Client: The target is bacterial Mobile mystery protein B: MEEDDPLFQDDDEANTPLTTEEREQLIPSYITLRHELNEAEQVNIGEGLRWAMSRRRNVLDPDFLNELHHRMFGDVWRWAGQYRTTGRNIGVDAHRVAMDVRQTVDDVRYWVEHRTYPPDEIAVRFSHRLVDIHPYPNGNGRFSRLIGDLLARQLGQPPFSWGRANLVDAGETRTRYIAALRAADNHDITPLLAFSRS

The starting nanobody is: QVQLQESGGGLVQAGGSLRLSCAASGFDFSDYFMGWYRQAPGKEREFVAWIDFFEYTNYADSVKGRFTISRDNAKNTVYLQMNSLKPEDTAVYYCARGDLYFPGESVYWGQGTQVTVSS

Structure prediction before any mutation:
Amino acid sequence: MEEDDPLFQDDDEANTPLTTEEREQLIPSYITLRHELNEAEQVNIGEGLRWAMSRRRNVLDPDFLNELHHRMFGDVWRWAGQYRTTGRNIGVDAHRVAMDVRQTVDDVRYWVEHRTYPPDEIAVRFSHRLVDIHPYPNGNGRFSRLIGDLLARQLGQPPFSWGRANLVDAGETRTRYIAALRAADNHDITPLLAFSRS
Amino acid sequence: QVQLQESGGGLVQAGGSLRLSCAASGFDFSDYFMGWYRQAPGKEREFVAWIDFFEYTNYADSVKGRFTISRDNAKNTVYLQMNSLKPEDTAVYYCARGDLYFPGESVYWGQGTQVTVSS
Repeated sequence: MEEDDPLFQDDDEANTPLTTEEREQLIPSYITLRHELNEAEQVNIGEGLRWAMSRRRNVLDPDFLNELHHRMFGDVWRWAGQYRTTGRNIGVDAHRVAMDVRQTVDDVRYWVEHRTYPPDEIAVRFSHRLVDIHPYPNGNGRFSRLIGDLLARQLGQPPFSWGRANLVDAGETRTRYIAALRAADNHDITPLLAFSRS
Repeated sequence: QVQLQESGGGLVQAGGSLRLSCAASGFDFSDYFMGWYRQAPGKEREFVAWIDFFEYTNYADSVKGRFTISRDNAKNTVYLQMNSLKPEDTAVYYCARGDLYFPGESVYWGQGTQVTVSS
């Protein structure tokens, strides 16, 4: 059946469209509309954040990263917490995901120990690296921002706002975020650092 | 359904104080960030303050040090304490619930409460 329900419009998922196999891993059978999916994911993300905050966590550990993604999306998606096996467009080749996540964790651990960057910048660079790798079938943006917030907190900083000030124009906020990610891809972290506190 | 009801607005002289409340229902209140936004006549709605589910807070520069956002999860209520009010704080104040990490996709707004600060 090639006519998907409205949840899986290609235009709606421009950056990370799910394959048919990945779409079939939706767990709750009642979800047929995008807003239903969004609400289910938001509840699950809140549970994941509460779990992450219930005790001190080693956020610089690939096993923790996978567990967090699972805790954020695992009531909704069977693939939650598992690296993607598909590669296209954004992200590294699928076979490189595990290696690149480990390298990122090692780099960030070095930055923390040696104070290579100010604390906010360390957390934002970690978040950006994870978005760039794109480890999971979906949820990478929300996961990476949550990870940035957790690391910032452990470094003594308040959580980032990630554009929350502009609830009126989500399209503008998304456009600024994407532009900031592109600047970071080109070795200019400053727009993303500014966006993270907006 | 998600419902947000603001109260506590009114007329106050410059330098005065006012406390806004927003009663929320229809969702698991403690799991969401809540915010206050305001809209003066002829202007776009602008951010005032937000508070997340662990009570971290953020403020617009124009209100820092004067306004305090707080929440009471037992009462499903978010508050805005406004001190040292200025005429430029005159606006309709809206309570909002947004997505944790995708602001603007599922934003729910209250009906608003008028705050008028006279000189």

Where do they meet?

Consultant: The site is largely helical, including target Asn38 to Met53 and Arg142 to Arg153, plus a loop around Arg164. Numbering is sequential along each chain, not an antibody scheme. Structures and outcomes alike are computed, so each verdict comes from a prediction, not an assay. Each round builds on the best design so far, the template.

Client: Can p.Phe33Trp in CDR1 with p.Pro103Tyr in CDR3 out-bind the starting template?

Consultant: No, it is predicted to fall short. Unlike proline, Tyr103 lies against target Arg145, Thr173, Arg174, Tyr177 and Phe195. But Trp33 gives up phenylalanine's packing on target Arg164 and Leu167, and hydrogen bonds to target Glu39 and Arg164 disappear elsewhere. Those losses may outweigh the gain.

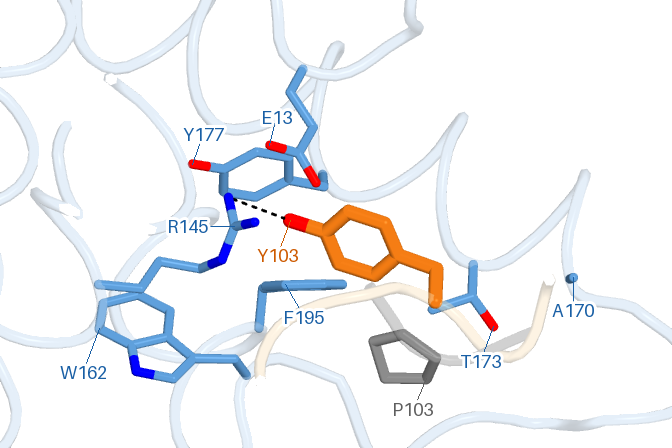
Edit p.Pro103Tyr near target Arg145, Tyr177 and Phe195, with the old side chain gray, the new orange and target residues blue. Each close-up shows one of several predicted models, with close polar atoms joined by dashes; the text counts only contacts that most of the models share.

Client: Does p.Asp31Ala in CDR1 with p.Pro103Ile improve on the template?

Consultant: Yes, predicted binding improves, and both edits stay. Ile103 covers the same patch as tyrosine and adds a backbone hydrogen bond to target Arg174. Ala31 forfeits aspartate's salt bridge to target Arg50. Burying the partly aromatic patch plausibly helps, though neither edit is isolated.

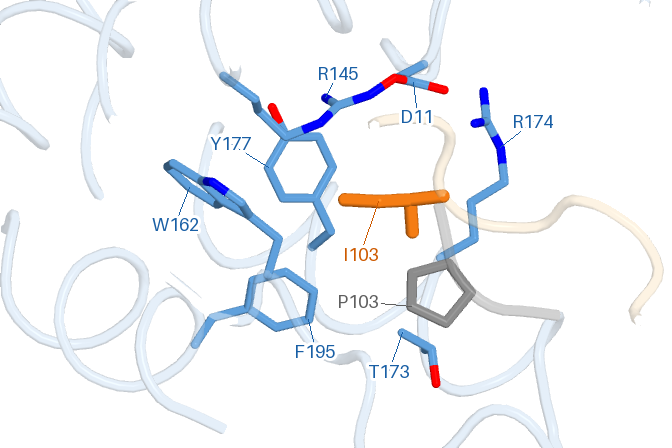
Edit p.Pro103Ile near target Arg174, Tyr177 and Phe195, with the old binder laid onto the new pose.

Client: Which binds more tightly, the template or a variant with p.Phe53Leu and p.Asn58Glu in CDR2 and p.Asp99Glu in CDR3?

Consultant: The variant, by prediction, so it becomes the template. Leu53 keeps contact with target Arg50 but loses Leu49, Glu58 newly grazes target Pro159 and Ser161, and Glu99 meets target Gln42 as aspartate does. These contacts hardly explain the gain.

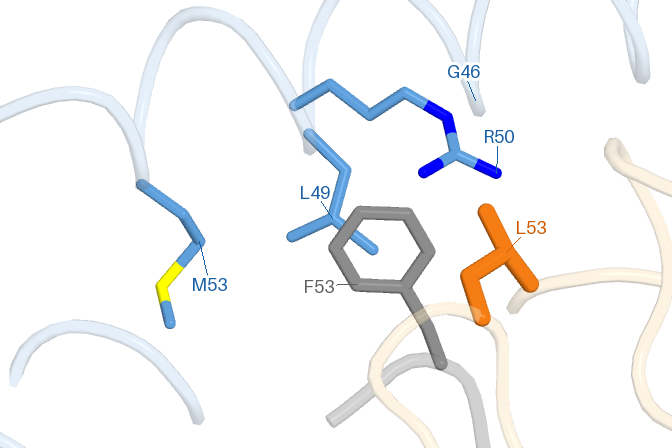
Edit p.Phe53Leu near target Leu49 and Arg50.

Client: Which way does binding move with p.Leu100Tyr and p.Tyr101Asp in CDR3?

Consultant: Downward, in the prediction. Tyr101 nestles among target Arg142, Arg145, Leu146, Asp149 and Trp162, hydrogen-bonding to Asp149. Asp101 retains only Arg145, with a salt bridge. Tyr100 trades target Ile45 for Leu49 and Leu146 and takes over the Asp149 bond, apparently without making up for the missing ring.

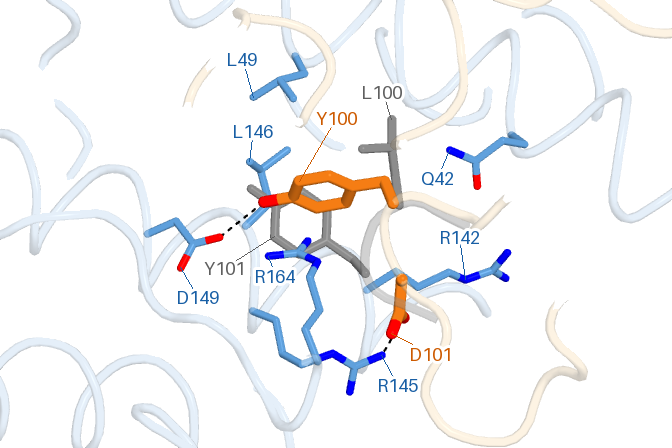
Edits p.Leu100Tyr and p.Tyr101Asp near target Arg145, Leu146 and Asp149.

Client: Is binding increased, decreased or unchanged by p.Glu99Tyr and p.Ser106Gly in CDR3?

Consultant: Increased, as modelled, and both join the template. Tyr99 adds target Asn38 to the existing Gln42 contact. Gly106 brushes target Ala170, whereas serine has no stable partner. Broader packing or a more flexible loop could be responsible.

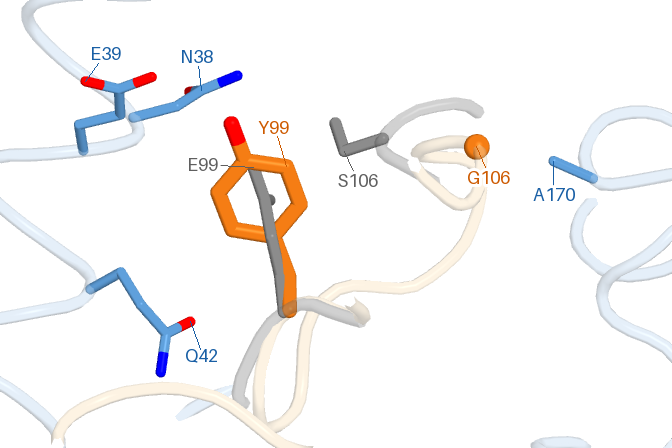
Edits p.Glu99Tyr and p.Ser106Gly near target Asn38, Gln42 and Ala170.

Client: What is the consequence of p.Ile103Glu and p.Gly104Val in CDR3?

Consultant: Greatly reduced predicted binding. Glu103 forms a salt bridge with target Arg145 but abandons Tyr177 and Phe195. Val104 meets target Asn38 instead of skimming Ala170 and Arg174, and framework contacts with the target loop vanish. Charge seems a poor substitute for nonpolar packing here, though valine may also distort CDR3.

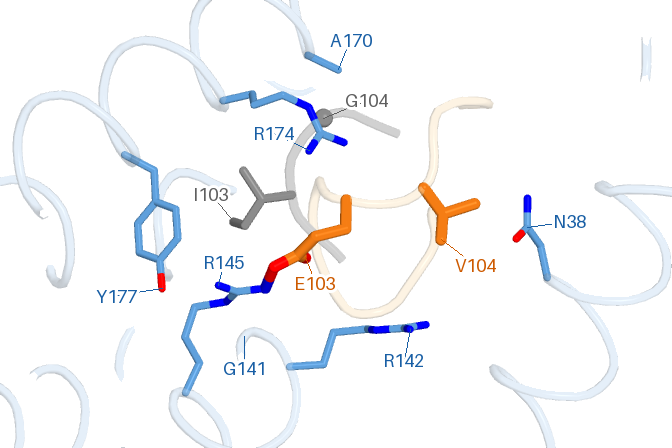
Edits p.Ile103Glu and p.Gly104Val near target Asn38, Arg145 and Arg174.

Client: Can p.Asp28Ile in CDR1 with p.Gly106Thr out-bind the template?

Consultant: No, the prediction is a tie, so the template stands. Either residue at binder position 28 rests on target Val43, and Thr106 loses only glycine's glancing contact.

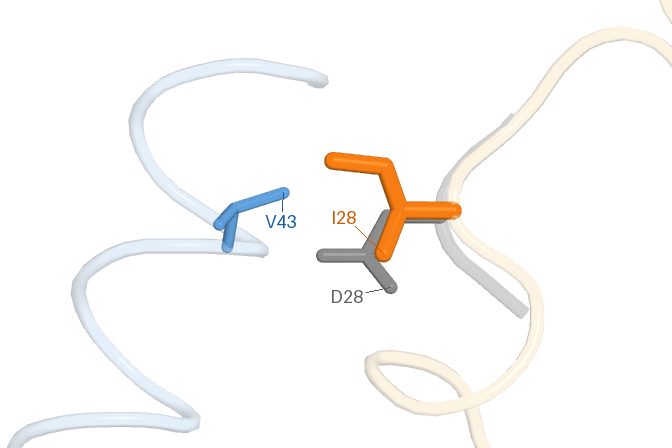
Edit p.Asp28Ile beside target Val43.

Client: Does binding improve with p.Ser30Thr in CDR1 and p.Asp52Pro in CDR2?

Consultant: No, predicted binding declines. Thr30 preserves the backbone hydrogen bond to target Arg50, and neither residue at 52 has a lasting target contact. However, binder Arg97 loses its salt bridge to target Glu39, perhaps through an indirect change in loop shape.

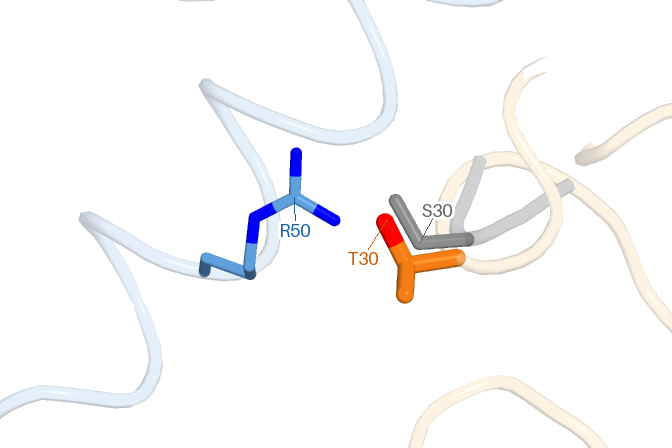
Edit p.Ser30Thr beside target Arg50.

Client: Which binds more tightly, the template or p.Tyr101Arg with p.Ile103Asn?

Consultant: The template, by a large predicted margin. The variant cannot be placed reliably, so its contacts are unknown. Plausibly, it suffers from replacing two well-packed side chains and bringing positive charge toward target Arg142 and Arg145.

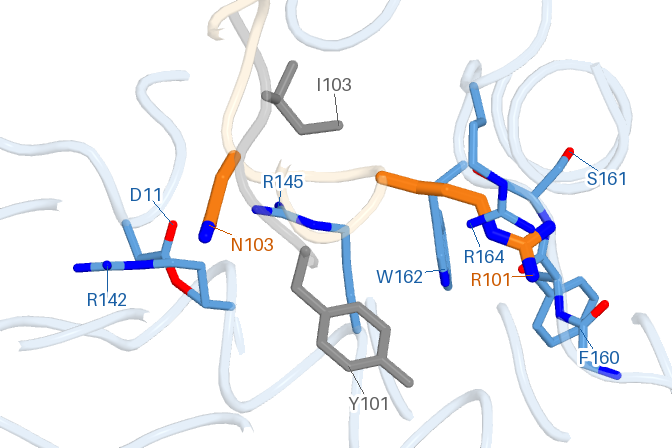
Edits p.Tyr101Arg and p.Ile103Asn laid onto the template's pose, near target Arg142, Arg145 and Trp162.

Client: In which direction do p.Tyr32Phe and p.Phe33Leu in CDR1 take binding?

Consultant: Upward, as computed, and both carry forward. Binder position 32 still touches target Gln42, and position 33 target Arg164. The smaller side chains may fit more comfortably, but the unchanged partners leave the reason open.

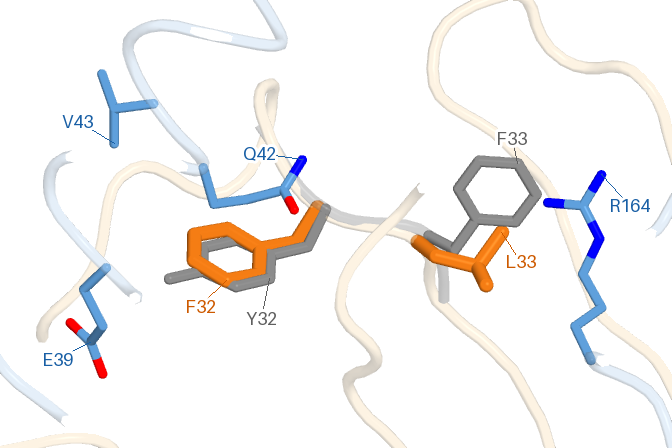
Edits p.Tyr32Phe and p.Phe33Leu near target Gln42 and Arg164.

Client: How would you classify binding with p.Ala31Leu and p.Tyr99Phe?

Consultant: Essentially unchanged in the prediction, so neither is kept. Leu31 reaches target Gly46 and Glu47 but drops the backbone bond to Gln42. Phe99 retains target Asn38 and Gln42, suggesting that tyrosine's hydroxyl is dispensable there.

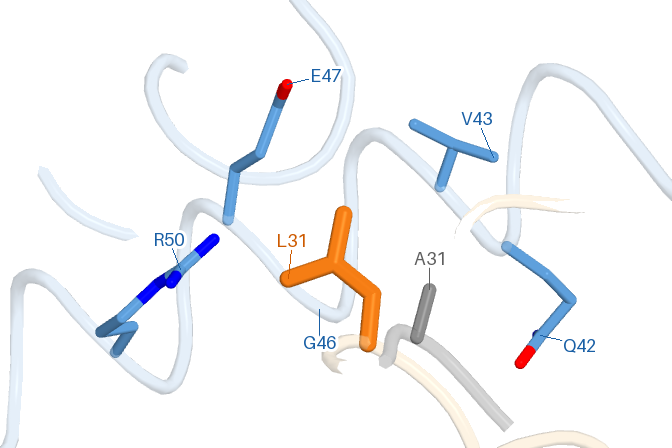
Edit p.Ala31Leu near target Val43, Gly46 and Glu47.

Client: How would you sum up p.Arg97Asn and p.Ile103Leu in CDR3?

Consultant: Sharply reduced predicted binding. Asn97 loses the salt bridge to target Glu39, while Leu103 keeps isoleucine's partners. That points toward the lost charge pair, although leucine's different branching could contribute.

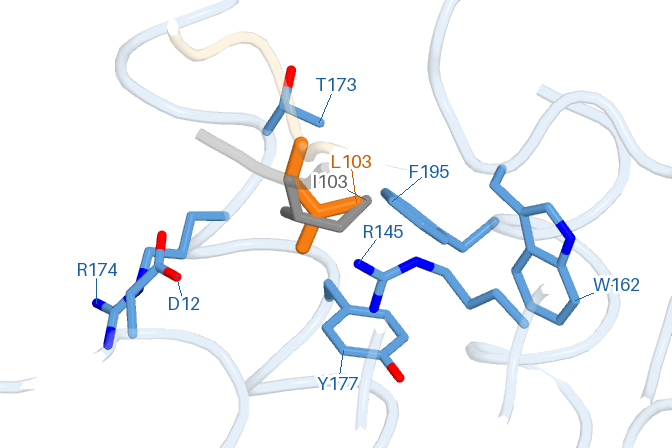
Edit p.Ile103Leu near target Arg145, Tyr177 and Phe195.

Client: Can p.Ala31Arg, with p.Tyr56Trp in CDR2, out-bind the template?

Consultant: No, it is expected to fall short. Trp56 adds target Arg153 to the Pro159 contact. Arg31 swaps target Val43 for Glu47 but sits close to target Arg50, so repulsion may be the cost.

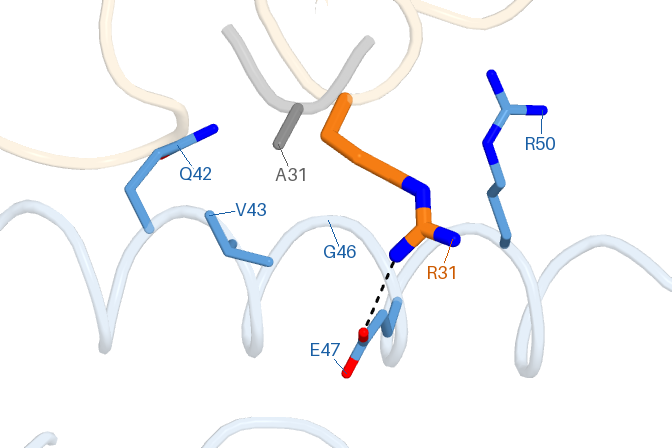
Edit p.Ala31Arg near target Glu47 and Arg50.

Client: Do p.Asp28Leu and p.Phe32Leu in CDR1, with p.Phe102Trp in CDR3, improve binding?

Consultant: No, predicted binding declines steeply. Leu28 keeps target Val43, but Leu32 and Trp102 both lose target Gln42, as does the backbone of binder Ala31. Loosened packing along this helix is a likely cause, though no single edit can be blamed.

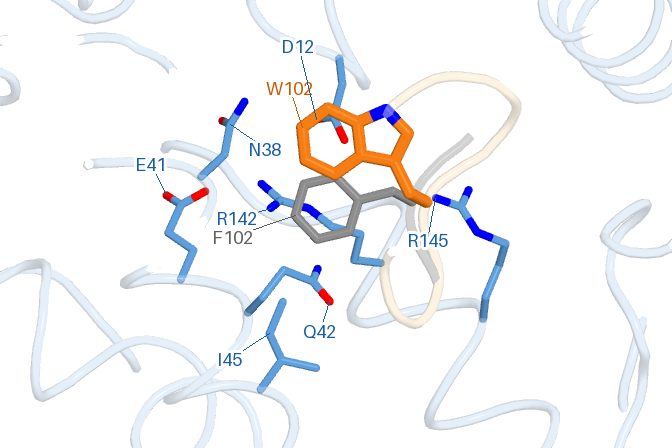
Edit p.Phe102Trp near target Asn38, Gln42 and Arg142.

Client: Which is tighter, the template or p.Tyr101Phe with p.Gly104Pro?

Consultant: The template, as modelled. Phe101 keeps most of tyrosine's packing but loses target Trp162 and the hydrogen bond to Asp149. Pro104 presses against target Arg174, which glycine only skims. The missing hydroxyl or a stiffer loop could explain the drop.

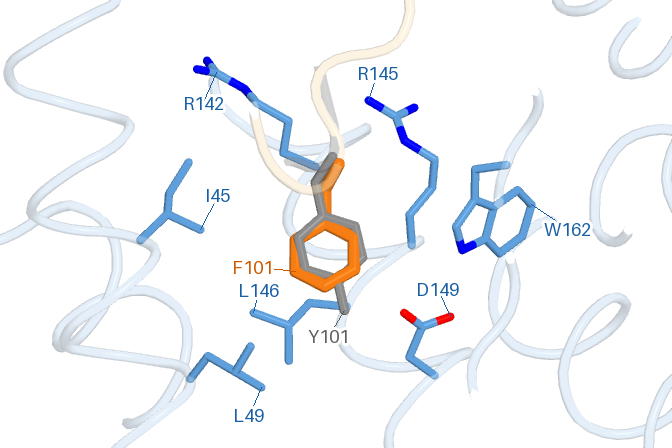
Edit p.Tyr101Phe near target Leu146, Asp149 and Trp162.

Client: Which way does binding go with p.Ser30Tyr and p.Tyr99Leu?

Consultant: No clear change is predicted, and the template stays. Binder position 30 bonds to target Arg50 through its backbone either way, and Leu99 covers target Asn38 and Gln42 as tyrosine does, so a ring seems optional at 99.

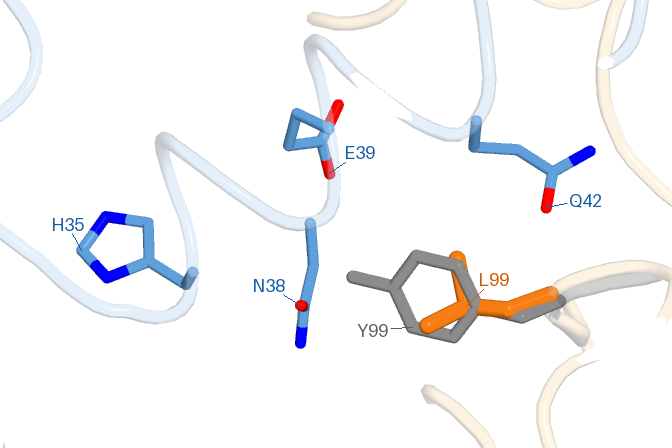
Edit p.Tyr99Leu near target Asn38 and Gln42.

Client: Which design is best overall?

Consultant: The one carrying p.Asp31Ala, p.Tyr32Phe, p.Phe33Leu, p.Phe53Leu, p.Asn58Glu, p.Asp99Tyr, p.Pro103Ile and p.Ser106Gly. It is predicted to bind far better than the start, with a confidently modelled interface: QVQLQESGGGLVQAGGSLRLSCAASGFDFSAFLMGWYRQAPGKEREFVAWIDLFEYTEYADSVKGRFTISRDNAKNTVYLQMNSLKPEDTAVYYCARGYLYFIGEGVYWGQGTQVTVSS

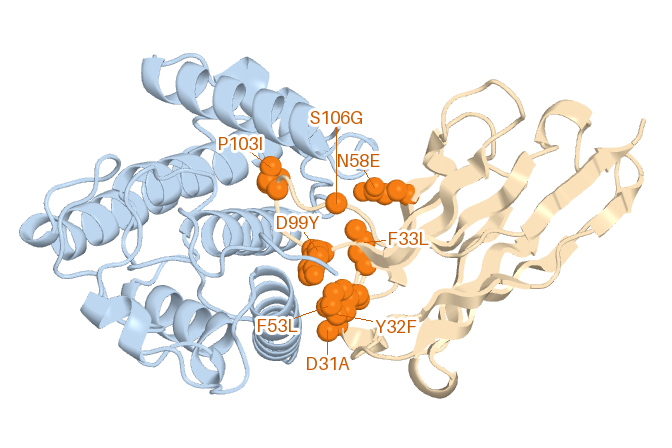
The final complex, with the target pale blue, the binder pale orange and side chains differing from the start as orange spheres.

Client: What does this target want from a binder?

Consultant: The predictions favor an interface centered on CDR3, although grouped edits make individual roles uncertain. Binder Tyr101 supplies a packed ring and a hydroxyl for target Asp149. Binder Ile103 offers nonpolar bulk to target Tyr177 and Phe195, and binder Arg97 a positive charge to target Glu39.

Around target Gln42, they favor phenylalanine at binder positions 32 and 102, and a sizeable uncharged side chain at 99. Binder Leu33, Trp50 and Glu58 engage target Arg164, while binder positions 28, 30 and 106 appear more tolerant.

They argue against charge at binder positions 101 and 103, arginine at 31, proline at 52, and replacing Arg97 or the flexible Gly104.